Biochemist: The target is a cytoplasmic protein from Terrabacteria group bacteria, possibly one domain of it. The site is mostly helical, with hydrophobic patches among acidic side chains.

Target sequence: MLEFFKKVVGDKKEYKQQMARVKALPEDYQFVFEKIQRYMWNFAAGDGYDMLKIQYELIDLFEAGVVEGRQVLEITGEDVAAFCDELLLNAKTYTENWREKLNHDIIKKFGKGNDSK

Starting antibody Fv: VH: EVQLQESGPSLVKPSQTLSLTCSVTGDFNFLSLWSWIRKFPGNKLEYMGYIVLDTVKSYHPSLKSRISITRDTSKNQYYLQLNSVTTEDTATYYCARSGTYYWGQGTSVTVSS VL: DIVLTQSPATLSVTPGDSVSLSCRASQSVSNYLHWYQQKSHESPRLLIKYASTLVSGIPSRFSGSGSGTDFTLSINSVETEDFGMYFCQQLQSSHYTFGGGTKLEIK

Modelled complex:
Amino acid sequence: MLEFFKKVVGDKKEYKQQMARVKALPEDYQFVFEKIQRYMWNFAAGDGYDMLKIQYELIDLFEAGVVEGRQVLEITGEDVAAFCDELLLNAKTYTENWREKLNHDIIKKFGKGNDSK
Amino acid sequence: EVQLQESGPSLVKPSQTLSLTCSVTGDFNFLSLWSWIRKFPGNKLEYMGYIVLDTVKSYHPSLKSRISITRDTSKNQYYLQLNSVTTEDTATYYCARSGTYYWGQGTSVTVSS
Amino acid sequence: DIVLTQSPATLSVTPGDSVSLSCRASQSVSNYLHWYQQKSHESPRLLIKYASTLVSGIPSRFSGSGSGTDFTLSINSVETEDFGMYFCQQLQSSHYTFGGGTKLEIK
Repeated sequence: MLEFFKKVVGDKKEYKQQMARVKALPEDYQFVFEKIQRYMWNFAAGDGYDMLKIQYELIDLFEAGVVEGRQVLEITGEDVAAFCDELLLNAKTYTENWREKLNHDIIKKFGKGNDSK
Repeated sequence: EVQLQESGPSLVKPSQTLSLTCSVTGDFNFLSLWSWIRKFPGNKLEYMGYIVLDTVKSYHPSLKSRISITRDTSKNQYYLQLNSVTTEDTATYYCARSGTYYWGQGTSVTVSS
Repeated sequence: DIVLTQSPATLSVTPGDSVSLSCRASQSVSNYLHWYQQKSHESPRLLIKYASTLVSGIPSRFSGSGSGTDFTLSINSVETEDFGMYFCQQLQSSHYTFGGGTKLEIK
């Protein structure tokens, strides 16, 4: 799985920077982040999720929780799997707009002359 | 950049439900900690509670029986409901992103007969 | 609840003065204390987190000190844009509380 993400062009340096942010979190935040990350791998294939973007946003949320002096389960709730399921559901809705943009850009480039006649 | 704007009625009668909306514009990040805070006359601030996604909510104990914080991600909106209001709920209400880090403009609410 | 007492309630100064604003907690909050600025008709802005850490983008003339129960916000050489309300907030308890504020106004 990590080798798959290393094949994504242009993300290698950013991924290392983002994982350094995780290592700077309190130990309980790091533990929960790593469990969420492993859980999310179960859903990485076939659904069009931008899992790196979601993980980076999760780091932002955890850093906000740390600034607010909250324990990690005050951010995720005790049912962390339910939190992840909702996170993935929101991510799927979020990425559907990117699918539409991709198709629009393709039609614009390769189909742009068809309707003007 | 992200902007927060509170909206709702400026006048509510005692015993009614106060309903406020926080609208989020600009670059959207759906995964945030969203809070409601209010400022009473005399500049006293009170942290009311927060929501993360739909599943994680926490409320000030004095409000727990009558407060509800919810969201609608499709509209980029977060909501406050406060039931059974009294004149003591007269305040300026703020929504905030990332706990108390980024605040909206605030909306003034008067509870009066 | 943890009560935060800010003093003075109002502080009248001339631009260029250096000032200190006090926040005292009814019990120890360790370093879990934030400082906010609120100018007229604006939303609050976080200045100092965890008693002494300056937030990125805040001018270096602002600084915070203290721990436990006694905290100070200092402004070295007040500028005209600094007038407004200043609030402290404790985060030691999950029931966050705020101080009553100090109004910094032009003399």

How should I read the results?

Structural biologist: Every structure and outcome here is computed, and none is measured. H: and L: mark the antibody's heavy and light chains, each numbered sequentially, and unprefixed residues are the target's. Each round is compared with the parent, the best design so far.

Biochemist: What do L:L91S and L:S94N do?

Structural biologist: In CDR-L3, L:Leu91 rests against Glu68, while L:Ser94 grazes Arg70 and Glu74. Predicted binding is much weaker. No reliable pose emerges, but serine may be too small to cover Glu68.

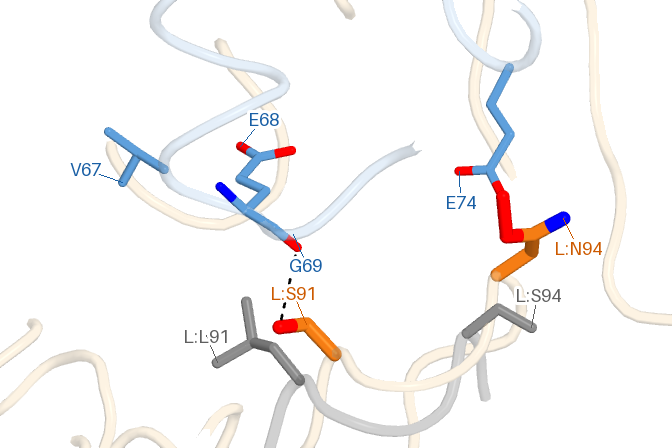
L:L91S and L:S94N near Val67, Glu68, Gly69 and Glu74, with old side chains gray, new ones orange and target residues blue. The close-ups each come from a single predicted structure, whose polar contacts are dashed; the text goes by what most predictions agree on, which may be fewer bonds.

Biochemist: And H:T100N with L:L91T?

Structural biologist: H:Thr100 in CDR-H3 hydrogen-bonds to Glu68, the residue L:Leu91 covers. The pair is expected to reduce affinity. The pose is uncertain, though disturbing Glu68 from both chains is a plausible cause.

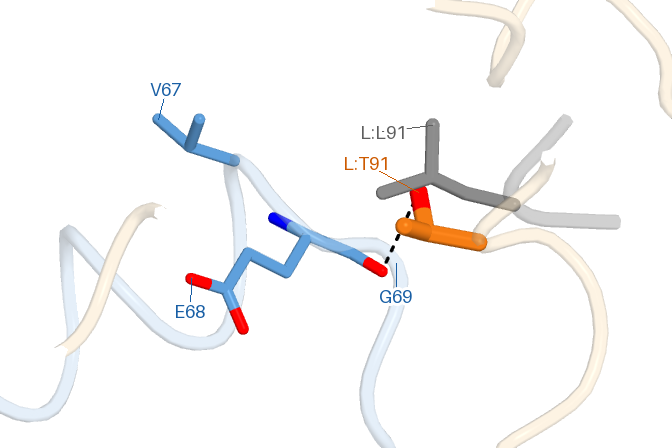
L:L91T beside Val67, Glu68 and Gly69.

Biochemist: What about H:F30L and H:L33N, in CDR-H1?

Structural biologist: H:Phe30 lies against Leu87 and Asn90, and H:Leu33 brushes Leu61, Arg70 and Ile75. This scores far below the parent, with no dependable pose. A polar asparagine may suit that largely oily patch poorly.

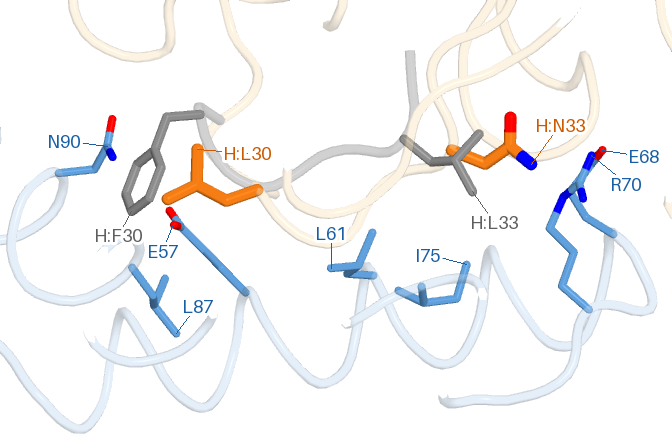
H:F30L and H:L33N overlaid on the parent's pose, near Leu61, Ile75, Leu87 and Asn90.

Biochemist: How do H:S32V, H:Y50N and H:D54N fare?

Structural biologist: H:Ser32 skims Leu61. In CDR-H2, H:Tyr50 leans on Arg70 and hydrogen-bonds to the Glu74 backbone, while H:Asp54 bonds through its backbone to Glu86 despite their like charges. Predicted binding is weaker. The placement is unclear, but losing the tyrosine could outweigh any relief from repulsion.

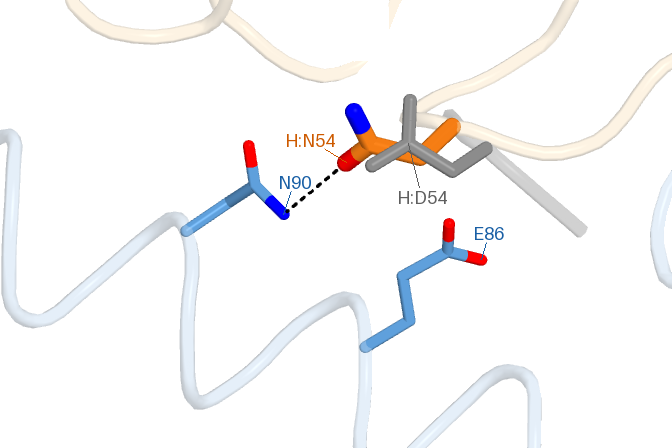
H:D54N beside Glu86 and Asn90.

Biochemist: Take H:F28S, H:N29Y, H:L33I and H:D54S.

Structural biologist: H:Phe28 has no lasting contact, H:Asn29 grazes Glu57 and Asp60, H:Leu33 sits loosely by Leu61, and H:Asp54 faces Glu86. The set is expected to enhance affinity and becomes the parent.

H:Ser28 stays free, H:Tyr29 meets Glu57, and H:Ile33 settles against Leu61, Ala64 and Ile75. H:Ser54 adds a hydrogen bond to Glu86 without the repulsion. H:Gly99 gains a backbone bond to Glu68, although H:Thr100 loses a bond there and the framework loses its bonds to Asn90. Closer packing and charge relief probably help, but no single replacement can take the credit.

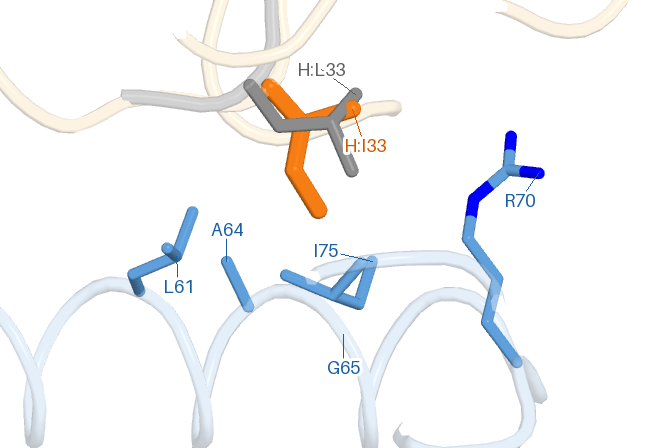
H:L33I among Leu61, Ala64, Gly65, Arg70 and Ile75.

Biochemist: What follows from H:Y50I, H:S54A and H:S98T?

Structural biologist: H:Tyr50 holds Arg70 and Glu74, H:Ser54 bonds to Glu86, and H:Ser98 in CDR-H3 brushes Ala64 and Glu68. Predicted binding is far weaker. There is no trustworthy pose, but removing the hydroxyls at H:50 and H:54 likely costs hydrogen bonds.

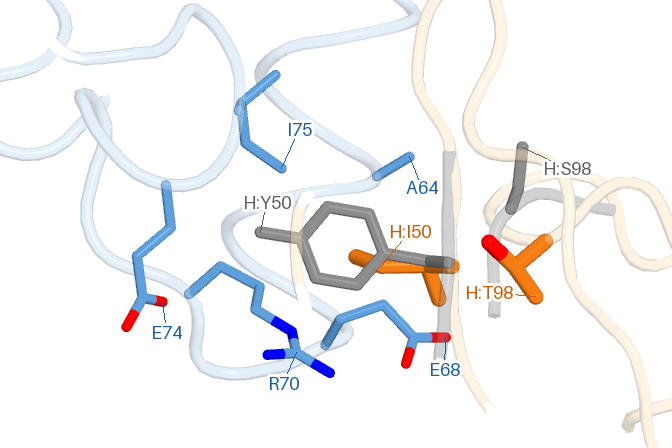
H:Y50I and H:S98T near Ala64, Glu68, Arg70 and Glu74.

Biochemist: And H:L31F with H:S98V?

Structural biologist: H:Leu31 nestles among Glu57, Leu58, Leu61 and Leu87, while H:Ser98 hardly reaches the target. The variant scores level with the parent, which stays. H:Phe31 trades Leu58 for Asn90 and H:Val98 meets Ala64, apparently an even exchange.

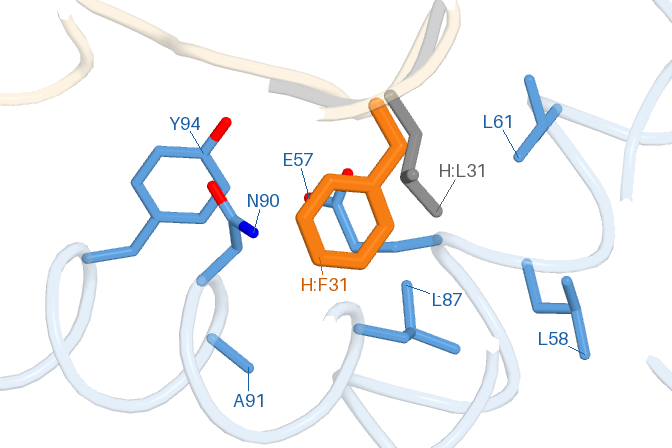
H:L31F among Glu57, Leu58, Leu61, Leu87 and Asn90.

Biochemist: Suppose H:L31F comes with H:F30P and L:Y96L.

Structural biologist: Beside H:Leu31, H:Phe30 covers Glu57, Leu87 and Asn90. L:Tyr96 in CDR-L3 hydrogen-bonds to Arg70 and the Glu68 backbone. These changes are expected to reduce affinity. H:Phe31 still packs, but H:Pro30 and L:Leu96 make only glancing contact, and the H:Gly99 bond disappears. Since H:Phe31 seems tolerated in the previous round, the lost rings are likelier causes.

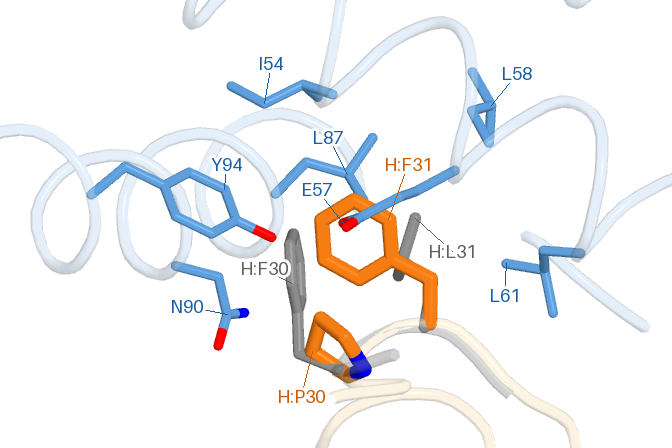
H:L31F and H:F30P near Ile54, Glu57, Leu61, Leu87 and Asn90.

Biochemist: What of H:F30W and H:K57T?

Structural biologist: H:Phe30 spans Glu57, Leu87 and Asn90, whereas H:Lys57 in CDR-H2 has no stable partner. Predicted binding is stronger, and both are carried forward. H:Trp30 keeps Leu87 and Asn90 and hydrogen-bonds to Glu57, while H:Thr57 remains free and H:Tyr101 leaves Val67. Tryptophan offers both a broad ring and an NH donor, which may explain the gain, though it is not isolated.

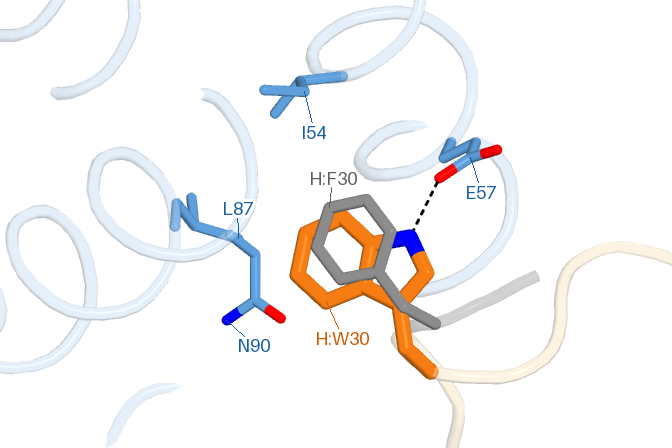
H:F30W beside Ile54, Glu57, Leu87 and Asn90.

Biochemist: How about H:S32N, H:I33A and H:Y50Q?

Structural biologist: H:Ser32 skims Leu61, H:Ile33 sits on Ala64 and Ile75, and H:Tyr50 supports Arg70. The result scores far below the parent. No clear pose forms, but alanine and glutamine probably give up too much packing surface.

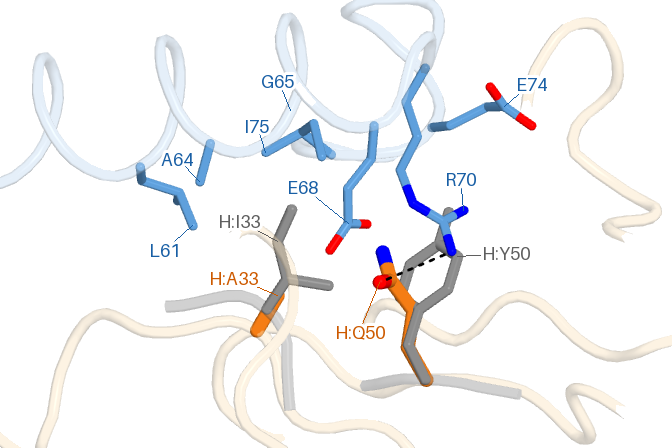
H:Y50Q and H:I33A near Ala64, Arg70, Glu74 and Ile75.

Biochemist: And H:W30F with H:G99I?

Structural biologist: H:Trp30 bonds to Glu57, and H:Gly99 reaches Glu68 through its backbone. Predicted binding is essentially unchanged, so the parent stays. H:Phe30 adds packing on Ile54 and bonds to Glu57 through its backbone. H:Ile99 keeps the Glu68 bond and adds packing, while H:Thr100 meets Val67. The replacements may be neutral or may cancel.

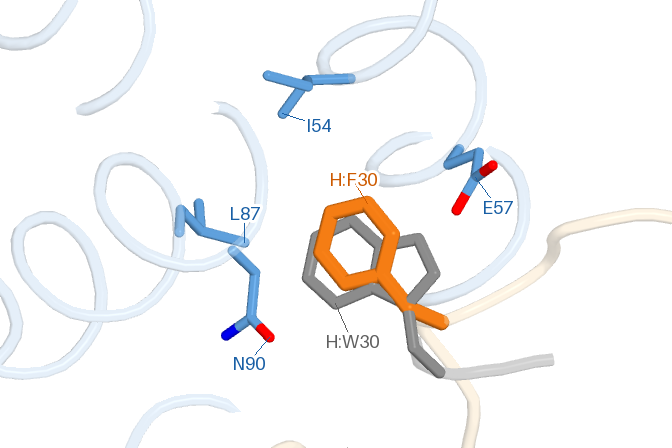
H:W30F beside Ile54, Glu57, Leu87 and Asn90.

Biochemist: What if H:W30F is paired with H:I33F?

Structural biologist: H:Trp30 lies over Leu87 and Asn90, and H:Ile33 against Ala64 and Ile75. This is expected to reduce affinity sharply. H:Phe30 still packs, and H:Phe33 reaches further, to Leu61, Gly65 and Arg70, but L:Tyr50 loses its bond to the Val66 backbone. The ring at H:33 may be too bulky, shifting the interface despite touching more of it.

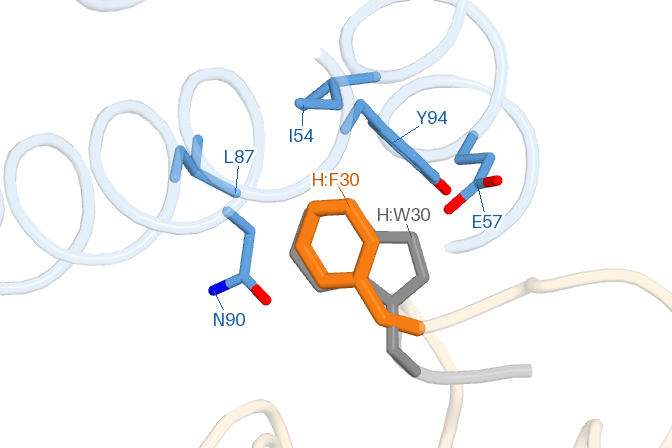
H:W30F near Ile54, Glu57, Leu87, Asn90 and Tyr94.

Biochemist: Consider H:L53R, H:G99S, L:L91V and L:Y96R.

Structural biologist: H:Leu53 in CDR-H2 rests on Phe83 and Glu86. The others all engage Glu68, and L:Tyr96 also holds Arg70. Predicted binding is much weaker. H:Arg53 forms a salt bridge with Glu86, H:Ser99 adds a bond to Glu68, and L:Val91 still packs. However, L:Arg96 puts positive charge beside Arg70, which may outweigh those gains.

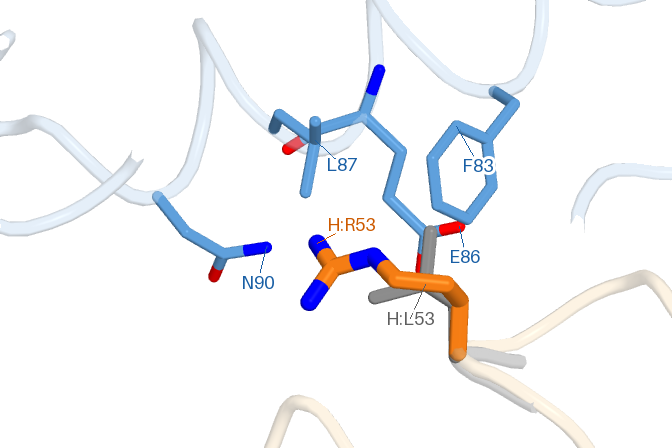
H:L53R near Phe83, Glu86, Leu87 and Asn90.

Biochemist: What happens with H:V52A and H:S54V?

Structural biologist: In CDR-H2, H:Val52 touches Leu61 and Ile75, while H:Ser54 bonds to Glu86. The pair scores well below the parent and lacks a credible pose. Alanine probably leaves a gap, and valine has no hydroxyl for the carboxylate.

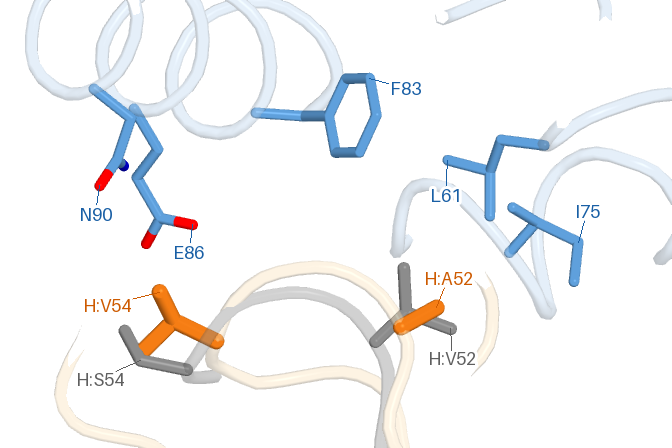
H:V52A and H:S54V near Leu61, Ile75, Phe83 and Glu86.

Biochemist: And H:W30Y, H:L31I, H:Y50E and H:V56T?

Structural biologist: H:Trp30 and H:Leu31 share Glu57 and Leu87, H:Tyr50 holds Arg70 and Glu74, and H:Val56 in CDR-H2 lies on Thr76 and Gly77. A large drop in affinity is expected. With the pose unresolved, the cause is open, though glutamate near Glu74 is a suspect.

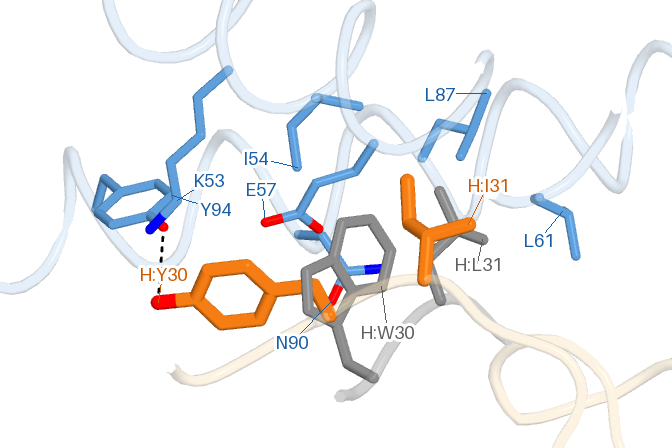
H:L31I and H:W30Y near Ile54, Glu57, Leu61, Leu87 and Asn90.

Biochemist: How does H:V56H do with L:L91K?

Structural biologist: H:Val56 contacts Thr76 and Gly77, and L:Leu91 covers Glu68. Predicted binding is far weaker, with no settled pose. Lysine might seem a match for Glu68, but either larger, polar side chain may fit poorly.

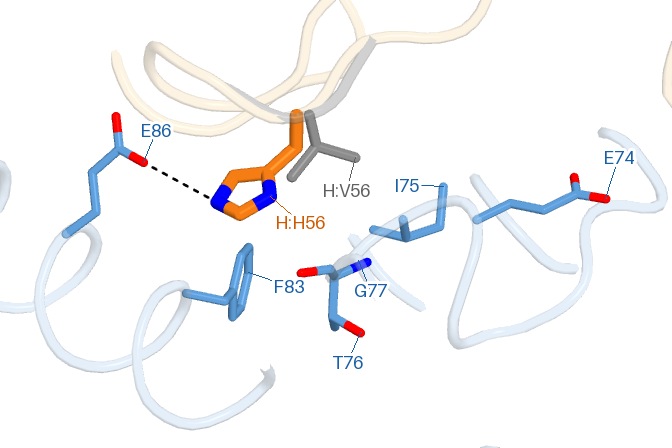
H:V56H near Glu74, Ile75, Thr76 and Gly77.

Biochemist: What about H:G99I, H:Y101L and L:Y32K?

Structural biologist: H:Gly99 has its backbone bond to Glu68, H:Tyr101 now has no steady partner, and L:Tyr32 in CDR-L1 grazes Gly69. The variant scores above the parent and replaces it. H:Ile99 again packs against Glu68, and H:Thr100 against Val67, while neither H:Leu101 nor L:Lys32 makes lasting contact. The packing may help, but H:G99I brings no net gain alongside H:W30F, so the contacts do not fully explain this.

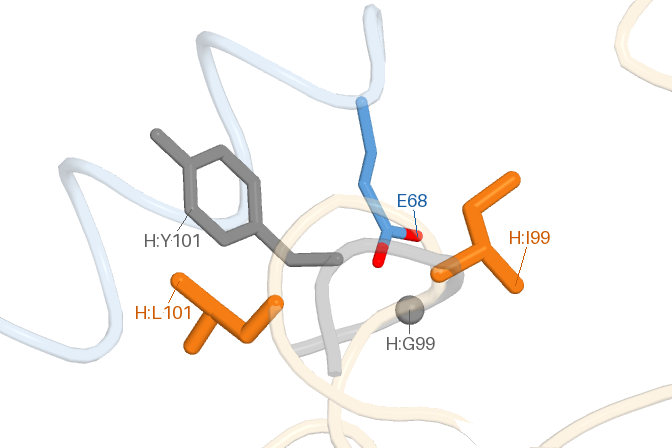
H:G99I and H:Y101L with Glu68.

Biochemist: Which design is best overall?

Structural biologist: That one, carrying H:F28S, H:N29Y, H:F30W, H:L33I, H:D54S, H:K57T, H:G99I, H:Y101L and L:Y32K. Its predicted binding is far stronger than the starting design's, with moderate confidence in the interface.

Final Fv: VH: EVQLQESGPSLVKPSQTLSLTCSVTGDSYWLSIWSWIRKFPGNKLEYMGYIVLSTVTSYHPSLKSRISITRDTSKNQYYLQLNSVTTEDTATYYCARSITLYWGQGTSVTVSS VL: DIVLTQSPATLSVTPGDSVSLSCRASQSVSNKLHWYQQKSHESPRLLIKYASTLVSGIPSRFSGSGSGTDFTLSINSVETEDFGMYFCQQLQSSHYTFGGGTKLEIK

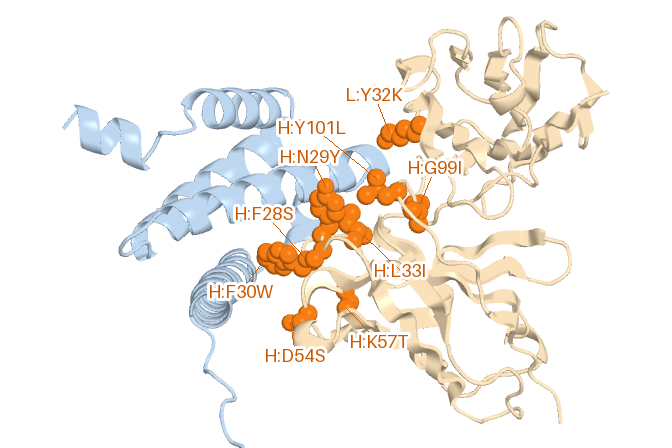
The final complex, with the target pale blue, the antibody pale orange and side chains that differ from the start as orange spheres.

Biochemist: So what does this target want?

Structural biologist: The predictions favor hydrophobic packing edged with neutral hydrogen-bond donors. Across Glu57, Leu61 and Leu87, that means an aromatic at H:30, preferably tryptophan, and leucine or phenylalanine at H:31. Medium aliphatic side chains suit H:33, H:52, H:53 and H:56, and serine at H:54 suits Glu86.

Around Glu68 and Arg70, they favor tyrosines at H:50 and L:96, leucine at L:91 and a backbone bond from H:99, where isoleucine fits. L:His34 and L:Tyr50 hold the backbone of Val67 and Val66.

They disfavor like charges beside Glu86 or Arg70, a bulky ring at H:33, and small or polar substitutes for the packing residues. Every round changes several positions, so these preferences remain inferences.